# Successive mutations in a minibinder against phospholipid N-methyltransferase

The target was phospholipid N-methyltransferase from *Chloracidobacterium*, possibly a single domain of it.

Target sequence: MKSTTAIFWKSFVKHPRYTGALAPSSEKLAQGMLSKTDLRTARFVVELGPGTGAFTASILAALPPGAELLAIERNPELASFLRCRLPRARVVCDDAANLGRYLANRPHPPAAIFCGLPLSWLPARERTRILDVVADALPPGSTFTLFQYVHAAPTPPGQQVHRALRARFQHIERFPVWWNLPPAYVVHCVK

Starting design of the binder: MKKEYKKLAKSMNPEDRKVFIEQFKILKKSIKEVFEDGDIDKEERKELIKIYKYFKGVVKEILKQ

Predicted structure:
Amino acid sequence: MKSTTAIFWKSFVKHPRYTGALAPSSEKLAQGMLSKTDLRTARFVVELGPGTGAFTASILAALPPGAELLAIERNPELASFLRCRLPRARVVCDDAANLGRYLANRPHPPAAIFCGLPLSWLPARERTRILDVVADALPPGSTFTLFQYVHAAPTPPGQQVHRALRARFQHIERFPVWWNLPPAYVVHCVK
Amino acid sequence: MKKEYKKLAKSMNPEDRKVFIEQFKILKKSIKEVFEDGDIDKEERKELIKIYKYFKGVVKEILKQ
């Protein structure tokens, strides 16, 4: 198999959690993920499930000097890869649901949390735990941004994700990024 | 799902429709390569077919426009 796109789709069905952020067109999705959040004065930002860093590099580029990015990655090989490639990010190898461990005694709550995990693919219990800790971490007016594949959005798990977000956030905006493989919605939530 | 396909097709401007159709053409070609490769199991194949059918359904609604 020689086609880059065929290699992507094979990997996508074998390892869907990690592959979506690696698509050849993920630059457009990264642009969309950051498009609604002003990071120019942010001191502290979190990324959940950065994978190989498709959004991570873009988040770092948008942050002012001295601002901190905490990236929580449960895969130790990916966490090690990210630490080497993007040393400005603080990468911890842990479950995203354990975010609270890293927020204690910090001078600033996160201005924004970005999620690279396709939440509709997680067990409902784990998804709930992550969304609870995210909502608890964000002060009013701060933002949570995630993506959801267009084909997954109308499925029962995709609808469950939407309901869970509505239960925790005051405002939800969703817009498509068609130039991505597969096409995805950016979902932007305000606490 | 046909109701969802119509809704999605109507939400796209002409440039988005072109992008979506191009993505479908690429997916269609890629699926043949993935199946020929044979390194996916029965459940992985079913998932890829579901994705393919979703894109095909939306493209059909776009082309009715």
């Amino acid at each position: 198999m020689k086609s880059t796109t065929a290699i992507f789709w094979k990997s996508f069905v074998k390892h869907p959690r990690y592959t979506g952020a690696l698509a050849p067109s993920s630059e457009k999705l990264a642009q969309g993920m950051l498009s609604k959040t002003d990071l120019r004065t942010a001191r502290f930002v979190v990324e959940l499930g950065p994978g190989t860093g498709a959004f991570t590099a873009s988040i770092l580029a948008a942050l002012p000097p001295g601002a901190e990015l905490l990236a929580i990655e449960r895969n130790p090989e990916l966490a090690s890869f990210l630490r080497c490639r993007l040393p400005r990010a603080r990468v911890v190898c842990d479950d995203a649901a354990n975010l609270g461990r890293y927020l204690a005694n910090r001078p600033h709550p996160p201005a924004a949390i970005f999620c690279g995990l396709p939440l509709s693919w997680l067990p409902a219990r784990e998804r709930t735990r992550i969304l609870d800790v995210v909502a608890d971490a964000l002060p009013p007016g701060s933002t949570f941004t995630l993506f959801q594949y267009v084909h997954a959005a109308p499925t029962p798990p995709g609808q469950q994700v939407h309901r869970a977000l509505r239960a925790r956030f005051q405002h939800i905006e969703r817009f498509p990024v068609w130039w991505n493989l597969p096409p995805a919605y950016v979902v932007h939530c305000v606490k | 799902m046909k109701k969802e396909y119509k809704k999605l097709a109507k939400s796209m401007n002409p440039e988005d429709r072109k992008v979506f159709i191009e993505q479908f053409k690429i997916l269609k070609k890629s699926i043949k390569e993935v199946f020929e490769d044979g390194d996916i199991d029965k459940e992985e194949r079913k998932e890829l077919i579901k994705i393919y059918k979703y894109f095909k359904g939306v493209v059909k609604e776009i082309l009715k426009q």

All structures and effects described here were computed with a predictive model, not measured, and real binding may differ.

## 1. p.Phe20Lys, p.Ile40Ala and p.Tyr54Asn

The first mutant combined p.Phe20Lys, p.Ile40Ala and p.Tyr54Asn, and was predicted to impair binding severely. The best design so far therefore remained the starting design. In it, Phe20, on the binder's second helix, lay against the target's Trp178. Ile40, in a loop, only grazed the target's Lys10, Val13 and Lys14. Tyr54, on the third helix, touched Val150, His151 and Pro154 of the target, and its side chain hydrogen-bonded to the backbone of Val150. The mutant's binding pose was too uncertain for its new contacts to be read. Putting a charged lysine where an aromatic ring had met Trp178 was a plausible cause, but the three mutations were not separated.

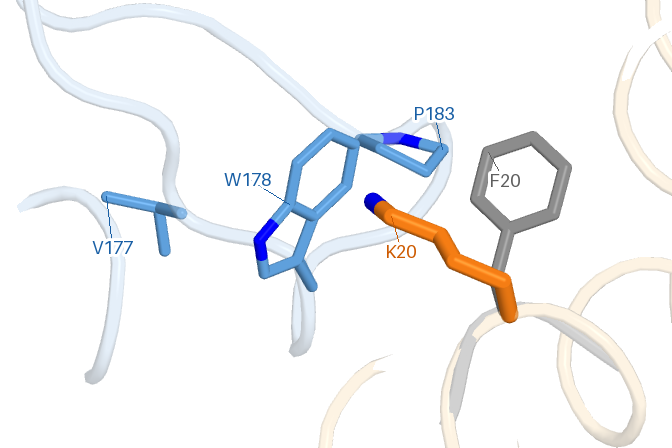
Close-up of p.Phe20Lys laid onto the earlier design's pose, with the old side chain in gray, the new one in orange and the target's Val177, Trp178 and Pro183 in blue. Each close-up shows one of several predicted models, with close polar atoms joined by dashes; only those that persist from model to model count as bonds in the text.

## 2. p.Ser30Ala

The mutation p.Ser30Ala, on the binder's second helix, was predicted to leave binding essentially unchanged, and it was not carried forward. Ser30 had sat against the target's Thr5 and Ala6, and Ala30 kept both contacts. Elsewhere, the binder's Gln23 gained a contact with the target's Leu181, without visible benefit. The serine hydroxyl had made no hydrogen bond to the target in this design, which probably explains why its removal cost so little.

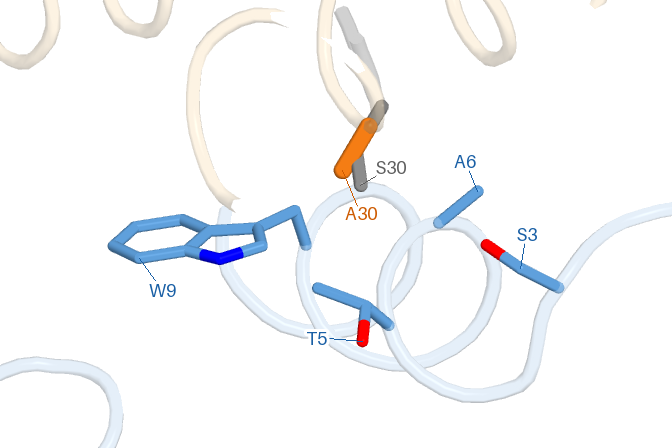
Close-up of p.Ser30Ala with the target's Ser3, Thr5, Ala6 and Trp9.

## 3. p.Glu4Val, p.Ser11Leu and p.Phe20Val

This mutant carried p.Glu4Val and p.Ser11Leu on the binder's first helix and p.Phe20Val on its second. Together they were predicted to impair binding, and the best design so far did not change. Glu4 had rested against the target's Pro154, Ser11 had no steady partner, and Phe20 had covered the target's Trp178. None of the replacements could be placed reliably. Valine is smaller than phenylalanine and has no aromatic ring, so it may have covered Trp178 less well; still, the share of each mutation in the loss was unknown.

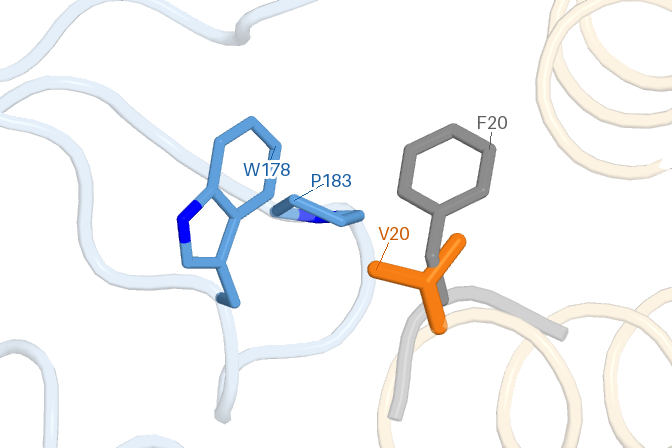
Close-up of p.Phe20Val with the target's Trp178 and Pro183.

## 4. p.Glu33Asp

The single mutation p.Glu33Asp, on the binder's second helix, was predicted to impair binding and was dropped. The side chain of Glu33 had hydrogen-bonded to the backbone of the target's Ser3 and touched the target's Ala6. Aspartate carries the same negative charge on a side chain one carbon shorter. It may therefore have been unable to reach the same partner, although the mutant's pose was too uncertain to show this directly.

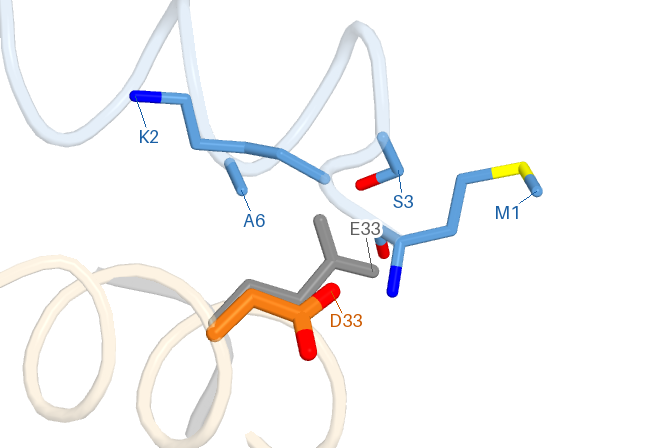
Close-up of p.Glu33Asp with the target's Met1, Lys2, Ser3 and Ala6.

## 5. p.Leu8Phe

The mutation p.Leu8Phe, on the binder's first helix, was predicted to diminish binding, so Leu8 was retained. That leucine had lain between Val150 and Trp178 of the target. Phenylalanine is also hydrophobic, but it is bulkier, and the extra size may not have been accommodated there. No dependable pose was available to test that idea.

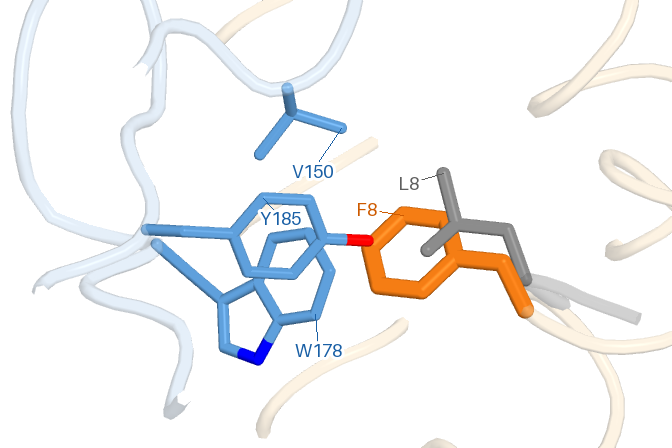
Close-up of p.Leu8Phe laid onto the earlier design's pose, with the target's Val150, Trp178 and Tyr185.

## 6. p.Phe55Tyr

The mutation p.Phe55Tyr, near the end of the binder's third helix, was predicted to improve binding greatly. It was kept, and the mutant became the best design so far. Phe55 had touched only the target's Pro183. Tyr55 kept that contact, added one with the target's His151, and hydrogen-bonded to both the side chain and the backbone of that histidine. The only chemical difference was a hydroxyl group, so the new polar contacts were the likely source of the gain.

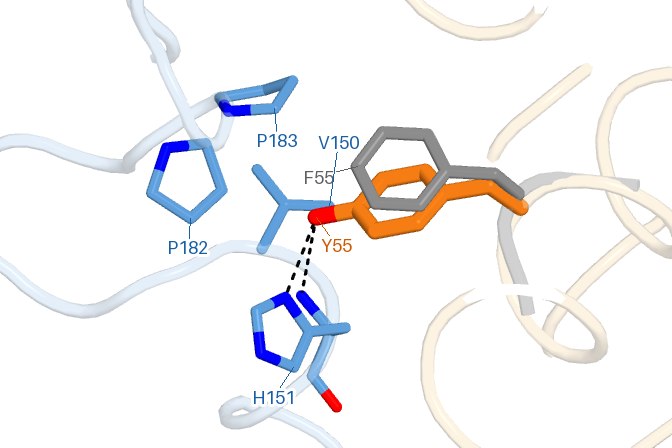
Close-up of p.Phe55Tyr with the target's Val150, His151, Pro182 and Pro183.

## 7. p.Leu27Tyr

The mutation p.Leu27Tyr, in the middle of the binder's second helix, was predicted to impair binding and was not kept. Both Leu27 and Tyr27 lay against the target's Trp9, so the main contact survived. Around it, the binder's Ser30 gained a hydrogen bond to the target's Thr5, while Gln23 lost one to the backbone of the target's Asn180. The larger tyrosine may have disturbed its surroundings, though the contacts alone did not settle the matter.

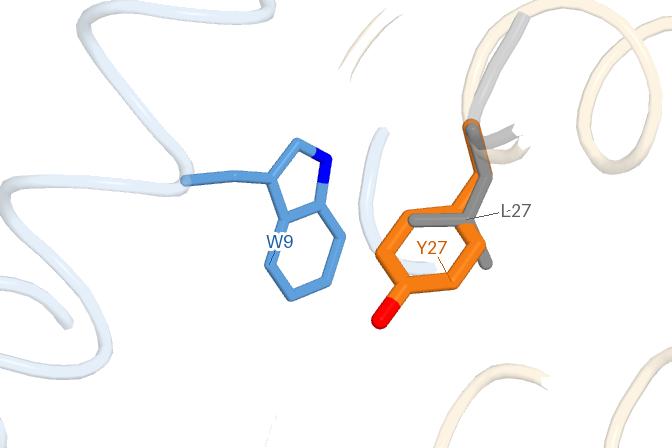
Close-up of p.Leu27Tyr with the target's Trp9.

## 8. p.Phe20Tyr, p.Leu27Lys and p.Glu33Ala

Three mutations on the binder's second helix were combined here: p.Phe20Tyr, p.Leu27Lys and p.Glu33Ala. The mutant was predicted to impair binding severely, and the best design so far stood. Before the change, Phe20 met the target's Trp178, Leu27 met its Trp9, and the side chain of Glu33 hydrogen-bonded to both the side chain and the backbone of its Ser3. Afterward, none of the three positions had a trustworthy pose. Losing the glutamate's carboxylate removed any chance of those hydrogen bonds and may have contributed, but the blame could not be divided.

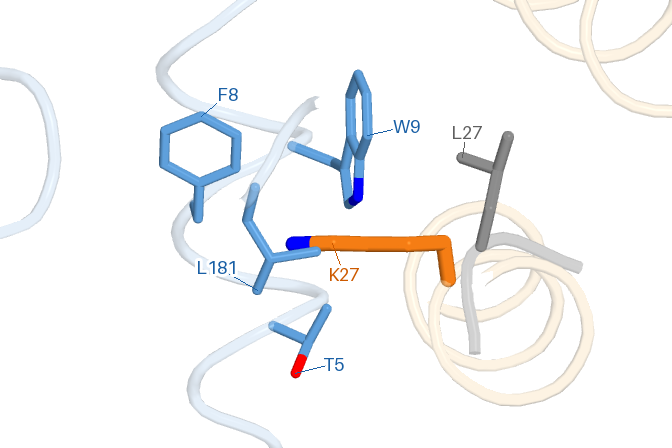
Close-up of p.Leu27Lys laid onto the earlier design's pose, with the target's Thr5, Phe8, Trp9 and Leu181.

## 9. p.Ile26Leu and p.Tyr54Phe

This mutant paired p.Ile26Leu on the binder's second helix with p.Tyr54Phe on its third. It was predicted to improve binding, and both mutations were carried forward. Ile26 had touched the target's Thr5, whereas Leu26 made only a faint contact with the target's Leu181. Phe54 kept the tyrosine's contacts with Val150 and His151 of the target. Tyr54 no longer made a hydrogen bond to the target in the design being changed, so losing its hydroxyl probably cost little. The contacts did not explain the gain itself, nor which mutation supplied it.

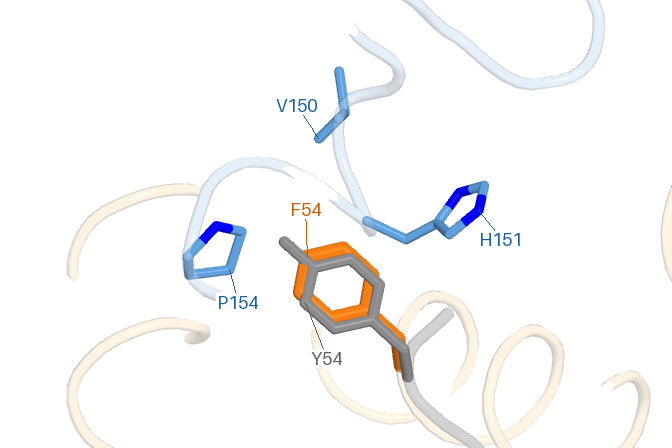
Close-up of p.Tyr54Phe with the target's Val150, His151 and Pro154.

## 10. p.Glu33Ile and p.Glu47Asp

The mutations p.Glu33Ile, on the binder's second helix, and p.Glu47Asp, on its third, were together predicted to impair binding. Neither was kept. The side chain of Glu33 had hydrogen-bonded to the side chain and backbone of the target's Ser3, and the residue's own backbone had bonded to the target's Lys2. Ile33 retained only the contact with the target's Ala6. At position 47, the glutamate's contact with the target's Val13 faded to a slight touch with aspartate. The loss of hydrogen bonding at position 33 was a reasonable explanation, with some uncertainty because position 47 changed too.

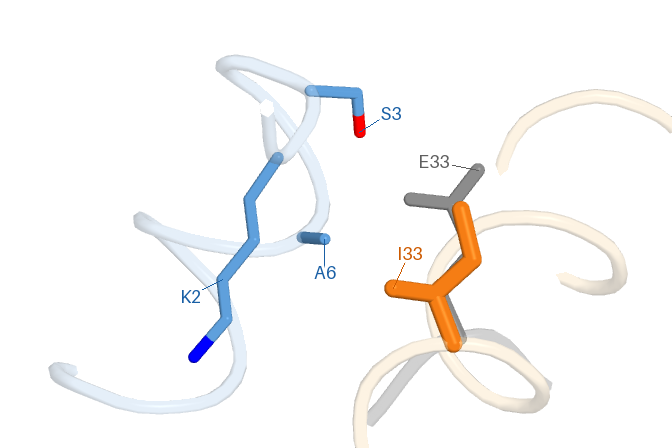
Close-up of p.Glu33Ile with the target's Lys2, Ser3 and Ala6.

## 11. p.Val34Trp and p.Glu47Ala

Here p.Val34Trp, on the binder's second helix, was combined with p.Glu47Ala, on its third. The mutant was predicted to diminish binding severely and was set aside. Val34 had touched Ala6 and Lys10 of the target; Trp34 reached Thr5, Ala6 and Trp9 instead. Ala47 still met the target's Val13. Nearby, however, the binder's Ser30 lost its contacts with Thr5 and Ala6, and Glu33 lost its hydrogen bond to the backbone of Ser3. Tryptophan's bulk may have displaced these neighbors, a cost that its own new contacts did not repay.

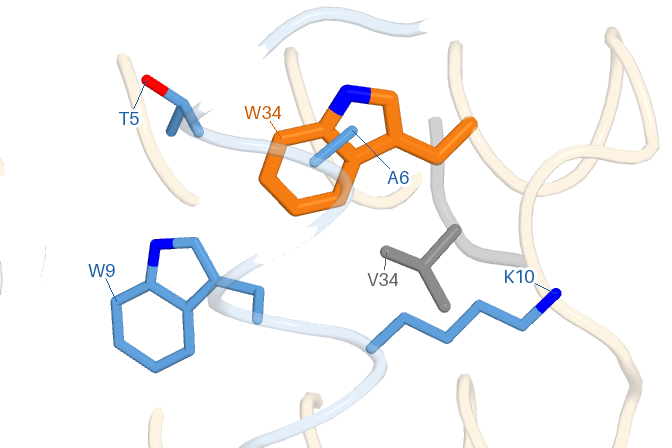
Close-up of p.Val34Trp with the target's Thr5, Ala6, Trp9 and Lys10.

## 12. p.Ile51Gln

The single mutation p.Ile51Gln, on the binder's third helix, was predicted to impair binding severely, and Ile51 stayed. Both side chains lay against the target's Trp9, Phe12 and His151, so the list of contacts was unchanged. What differed was polarity. Glutamine's amide was probably poorly suited to a largely aromatic surface where it found no hydrogen-bonding partner on the target.

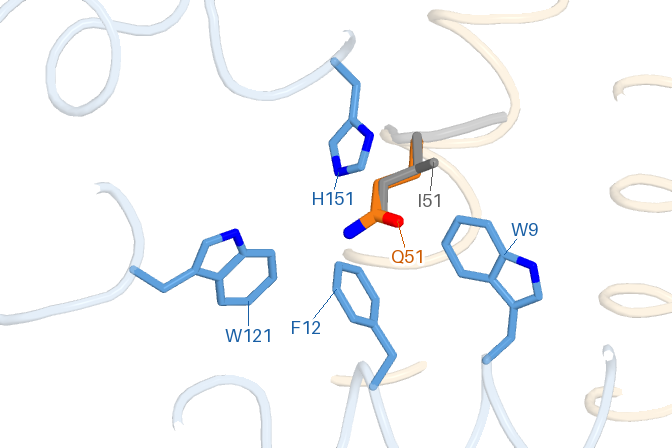
Close-up of p.Ile51Gln with the target's Trp9, Phe12, Trp121 and His151.

## 13. p.Asp16Glu, p.Val19Tyr and p.Val34Ile

Three mutations on the binder's second helix, p.Asp16Glu, p.Val19Tyr and p.Val34Ile, were predicted to improve binding as a set, and all were carried forward. Asp16 had touched the target's Trp178 and hydrogen-bonded to it; Glu16 gave up that bond but lay against both Trp178 and Trp179. Tyr19 kept the valine's contact with Trp179 but not the one with Trp178. Ile34 met the target's Met1, Ala6 and Trp9. The binder's Glu15 and Leu26 also gained contacts, with the target's Trp179 and Thr5, while Gln23 and Tyr55 each lost one. Larger side chains may have covered more of the target's hydrophobic surface, but the credit belonged to the set.

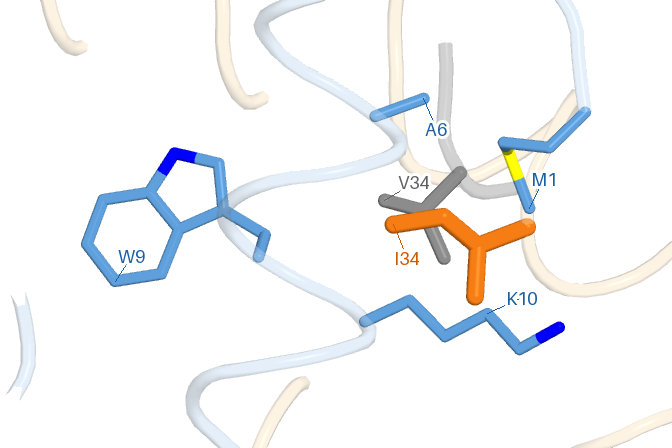
Close-up of p.Val34Ile with the target's Met1, Ala6, Trp9 and Lys10.

## 14. p.Met1Tyr, p.Glu15Val and p.Leu27Ala

This mutant combined p.Met1Tyr at the binder's start with p.Glu15Val and p.Leu27Ala on its second helix. It was predicted to impair binding severely, and the best design so far was unchanged. All three new residues kept their former partners on the target: Pro154 for position 1, Trp179 for position 15 and Trp9 for position 27. The binder's Tyr55, however, lost its contact with Trp9. Alanine is much smaller than leucine and may have covered Trp9 poorly, but the other two mutations could also have contributed.

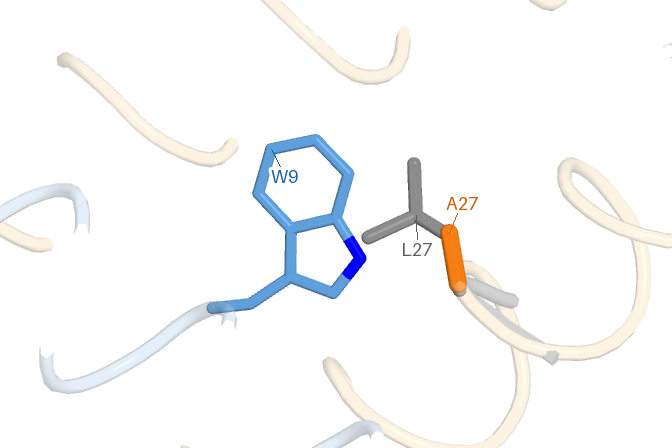
Close-up of p.Leu27Ala with the target's Trp9.

## 15. p.Leu8Asn

The single mutation p.Leu8Asn, on the binder's first helix, was predicted to improve binding and was carried forward. Leu8 had touched Val150 and Trp178 of the target. Asn8 kept Trp178, gave up Val150 and hydrogen-bonded to the target's Tyr185. The binder's Ser11 also gained a hydrogen bond to Trp178. These polar contacts probably outweighed the lost hydrophobic one. One feature looked less favorable: the binder's Lys7 now sat close to the target's Arg174, which has the same charge.

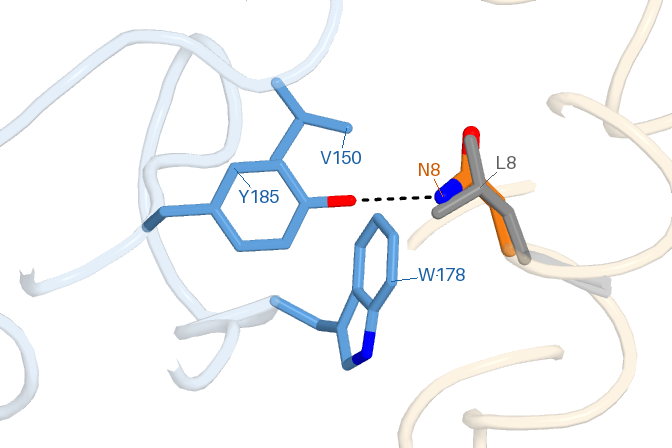
Close-up of p.Leu8Asn with the target's Val150, Trp178 and Tyr185.

## 16. p.Phe20Tyr

The mutation p.Phe20Tyr, this time on its own, was predicted to diminish binding and was rejected. Phenylalanine and tyrosine alike touched the target's Trp178 and Pro183. The added hydroxyl found no hydrogen bond to the target, so it may simply have placed a polar group in a hydrophobic setting. Surrounding contacts shifted as well: the binder's Glu15 lost its contact with Trp179, and Glu33 lost a hydrogen bond to the backbone of Lys2.

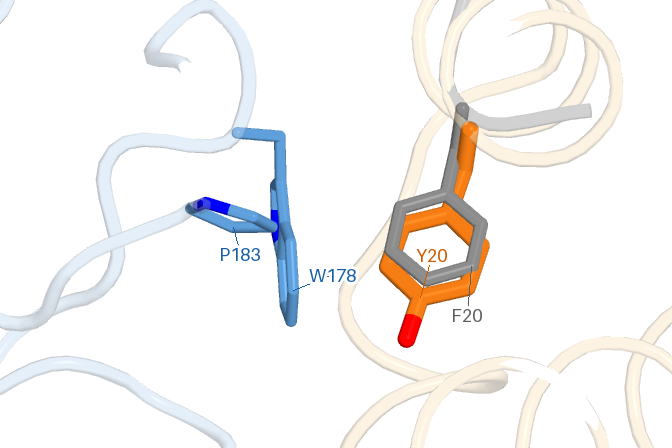
Close-up of p.Phe20Tyr with the target's Trp178 and Pro183.

## 17. p.Asp37Tyr and p.Tyr55Phe

The last mutant joined p.Asp37Tyr, at the end of the binder's second helix, to p.Tyr55Phe, which restored the original residue on the third. It was predicted to impair binding, and neither mutation was kept. Asp37 had formed a salt bridge with the target's Lys10 and touched its Met1; Tyr37 only skimmed Met1. The binder's Asp39 lost its own salt bridge with Lys10, and Phe55 kept Trp9 but not Pro183. The loss of negative charge opposite Lys10 was a likely factor, though the effect of position 55 could not be separated from it.

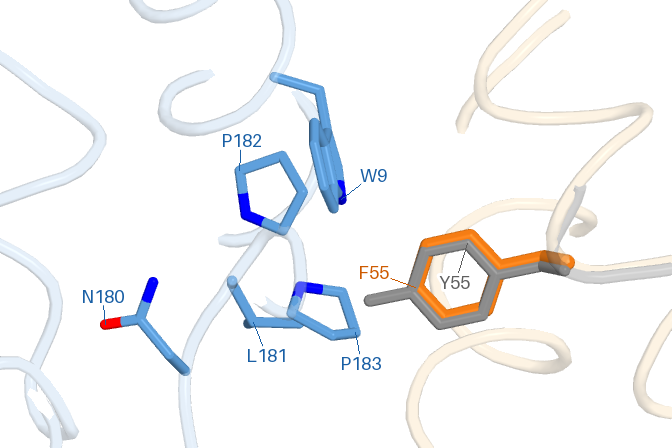
Close-up of p.Tyr55Phe with the target's Trp9, Asn180, Leu181, Pro182 and Pro183.

## The final design

The best design overall was the p.Leu8Asn mutant, which also carried p.Asp16Glu, p.Val19Tyr, p.Ile26Leu, p.Val34Ile, p.Tyr54Phe and p.Phe55Tyr. It was predicted to bind far better than the starting design.

Final design of the binder: MKKEYKKNAKSMNPEERKYFIEQFKLLKKSIKEIFEDGDIDKEERKELIKIYKFYKGVVKEILKQ

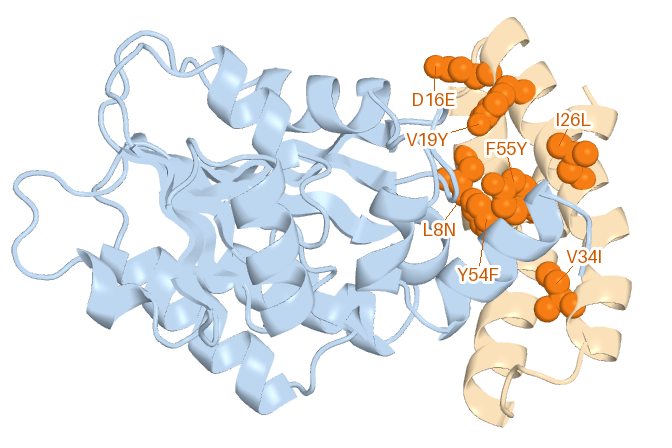
The whole final complex, with the target in pale blue, the binder in pale orange and the side chains that differ from the starting design as orange spheres.

## What this target wants from a binder

The predictions favored a hydrophobic core flanked by well-placed polar and charged groups. Facing the target's Trp9, position 27 favored leucine: tyrosine alone was worse, and lysine and alanine both appeared in much weaker mutants. Position 51, against Trp9, Phe12 and His151, favored isoleucine over polar glutamine. At position 20, beside Trp178 and Pro183, phenylalanine was preferred even to tyrosine.

Position 55 favored tyrosine. The hydroxyl brought a large predicted gain when first added, although its hydrogen bonds to His151 did not persist in the final design. Position 54 appeared to suit phenylalanine, and position 34 a medium-sized aliphatic residue rather than tryptophan, but those mutations were tested only in combination.

Polar needs were specific. Position 33 called for glutamate, whose side chain reached Ser3; even aspartate was worse. Position 8 favored asparagine, which could bond to Tyr185, over leucine or phenylalanine. Acidic residues at positions 37, 39 and 44 paired with Lys10 and Lys14 and seemed worth keeping, though only position 37 was mutated, and never alone. Position 30 tolerated alanine in the starting design.

The predictions therefore advised against polar groups without partners in the hydrophobic core, oversized side chains beside Ala6, and shortened or neutral replacements for Glu33. Positive charge near Arg174 also deserved caution, although no mutation tested it.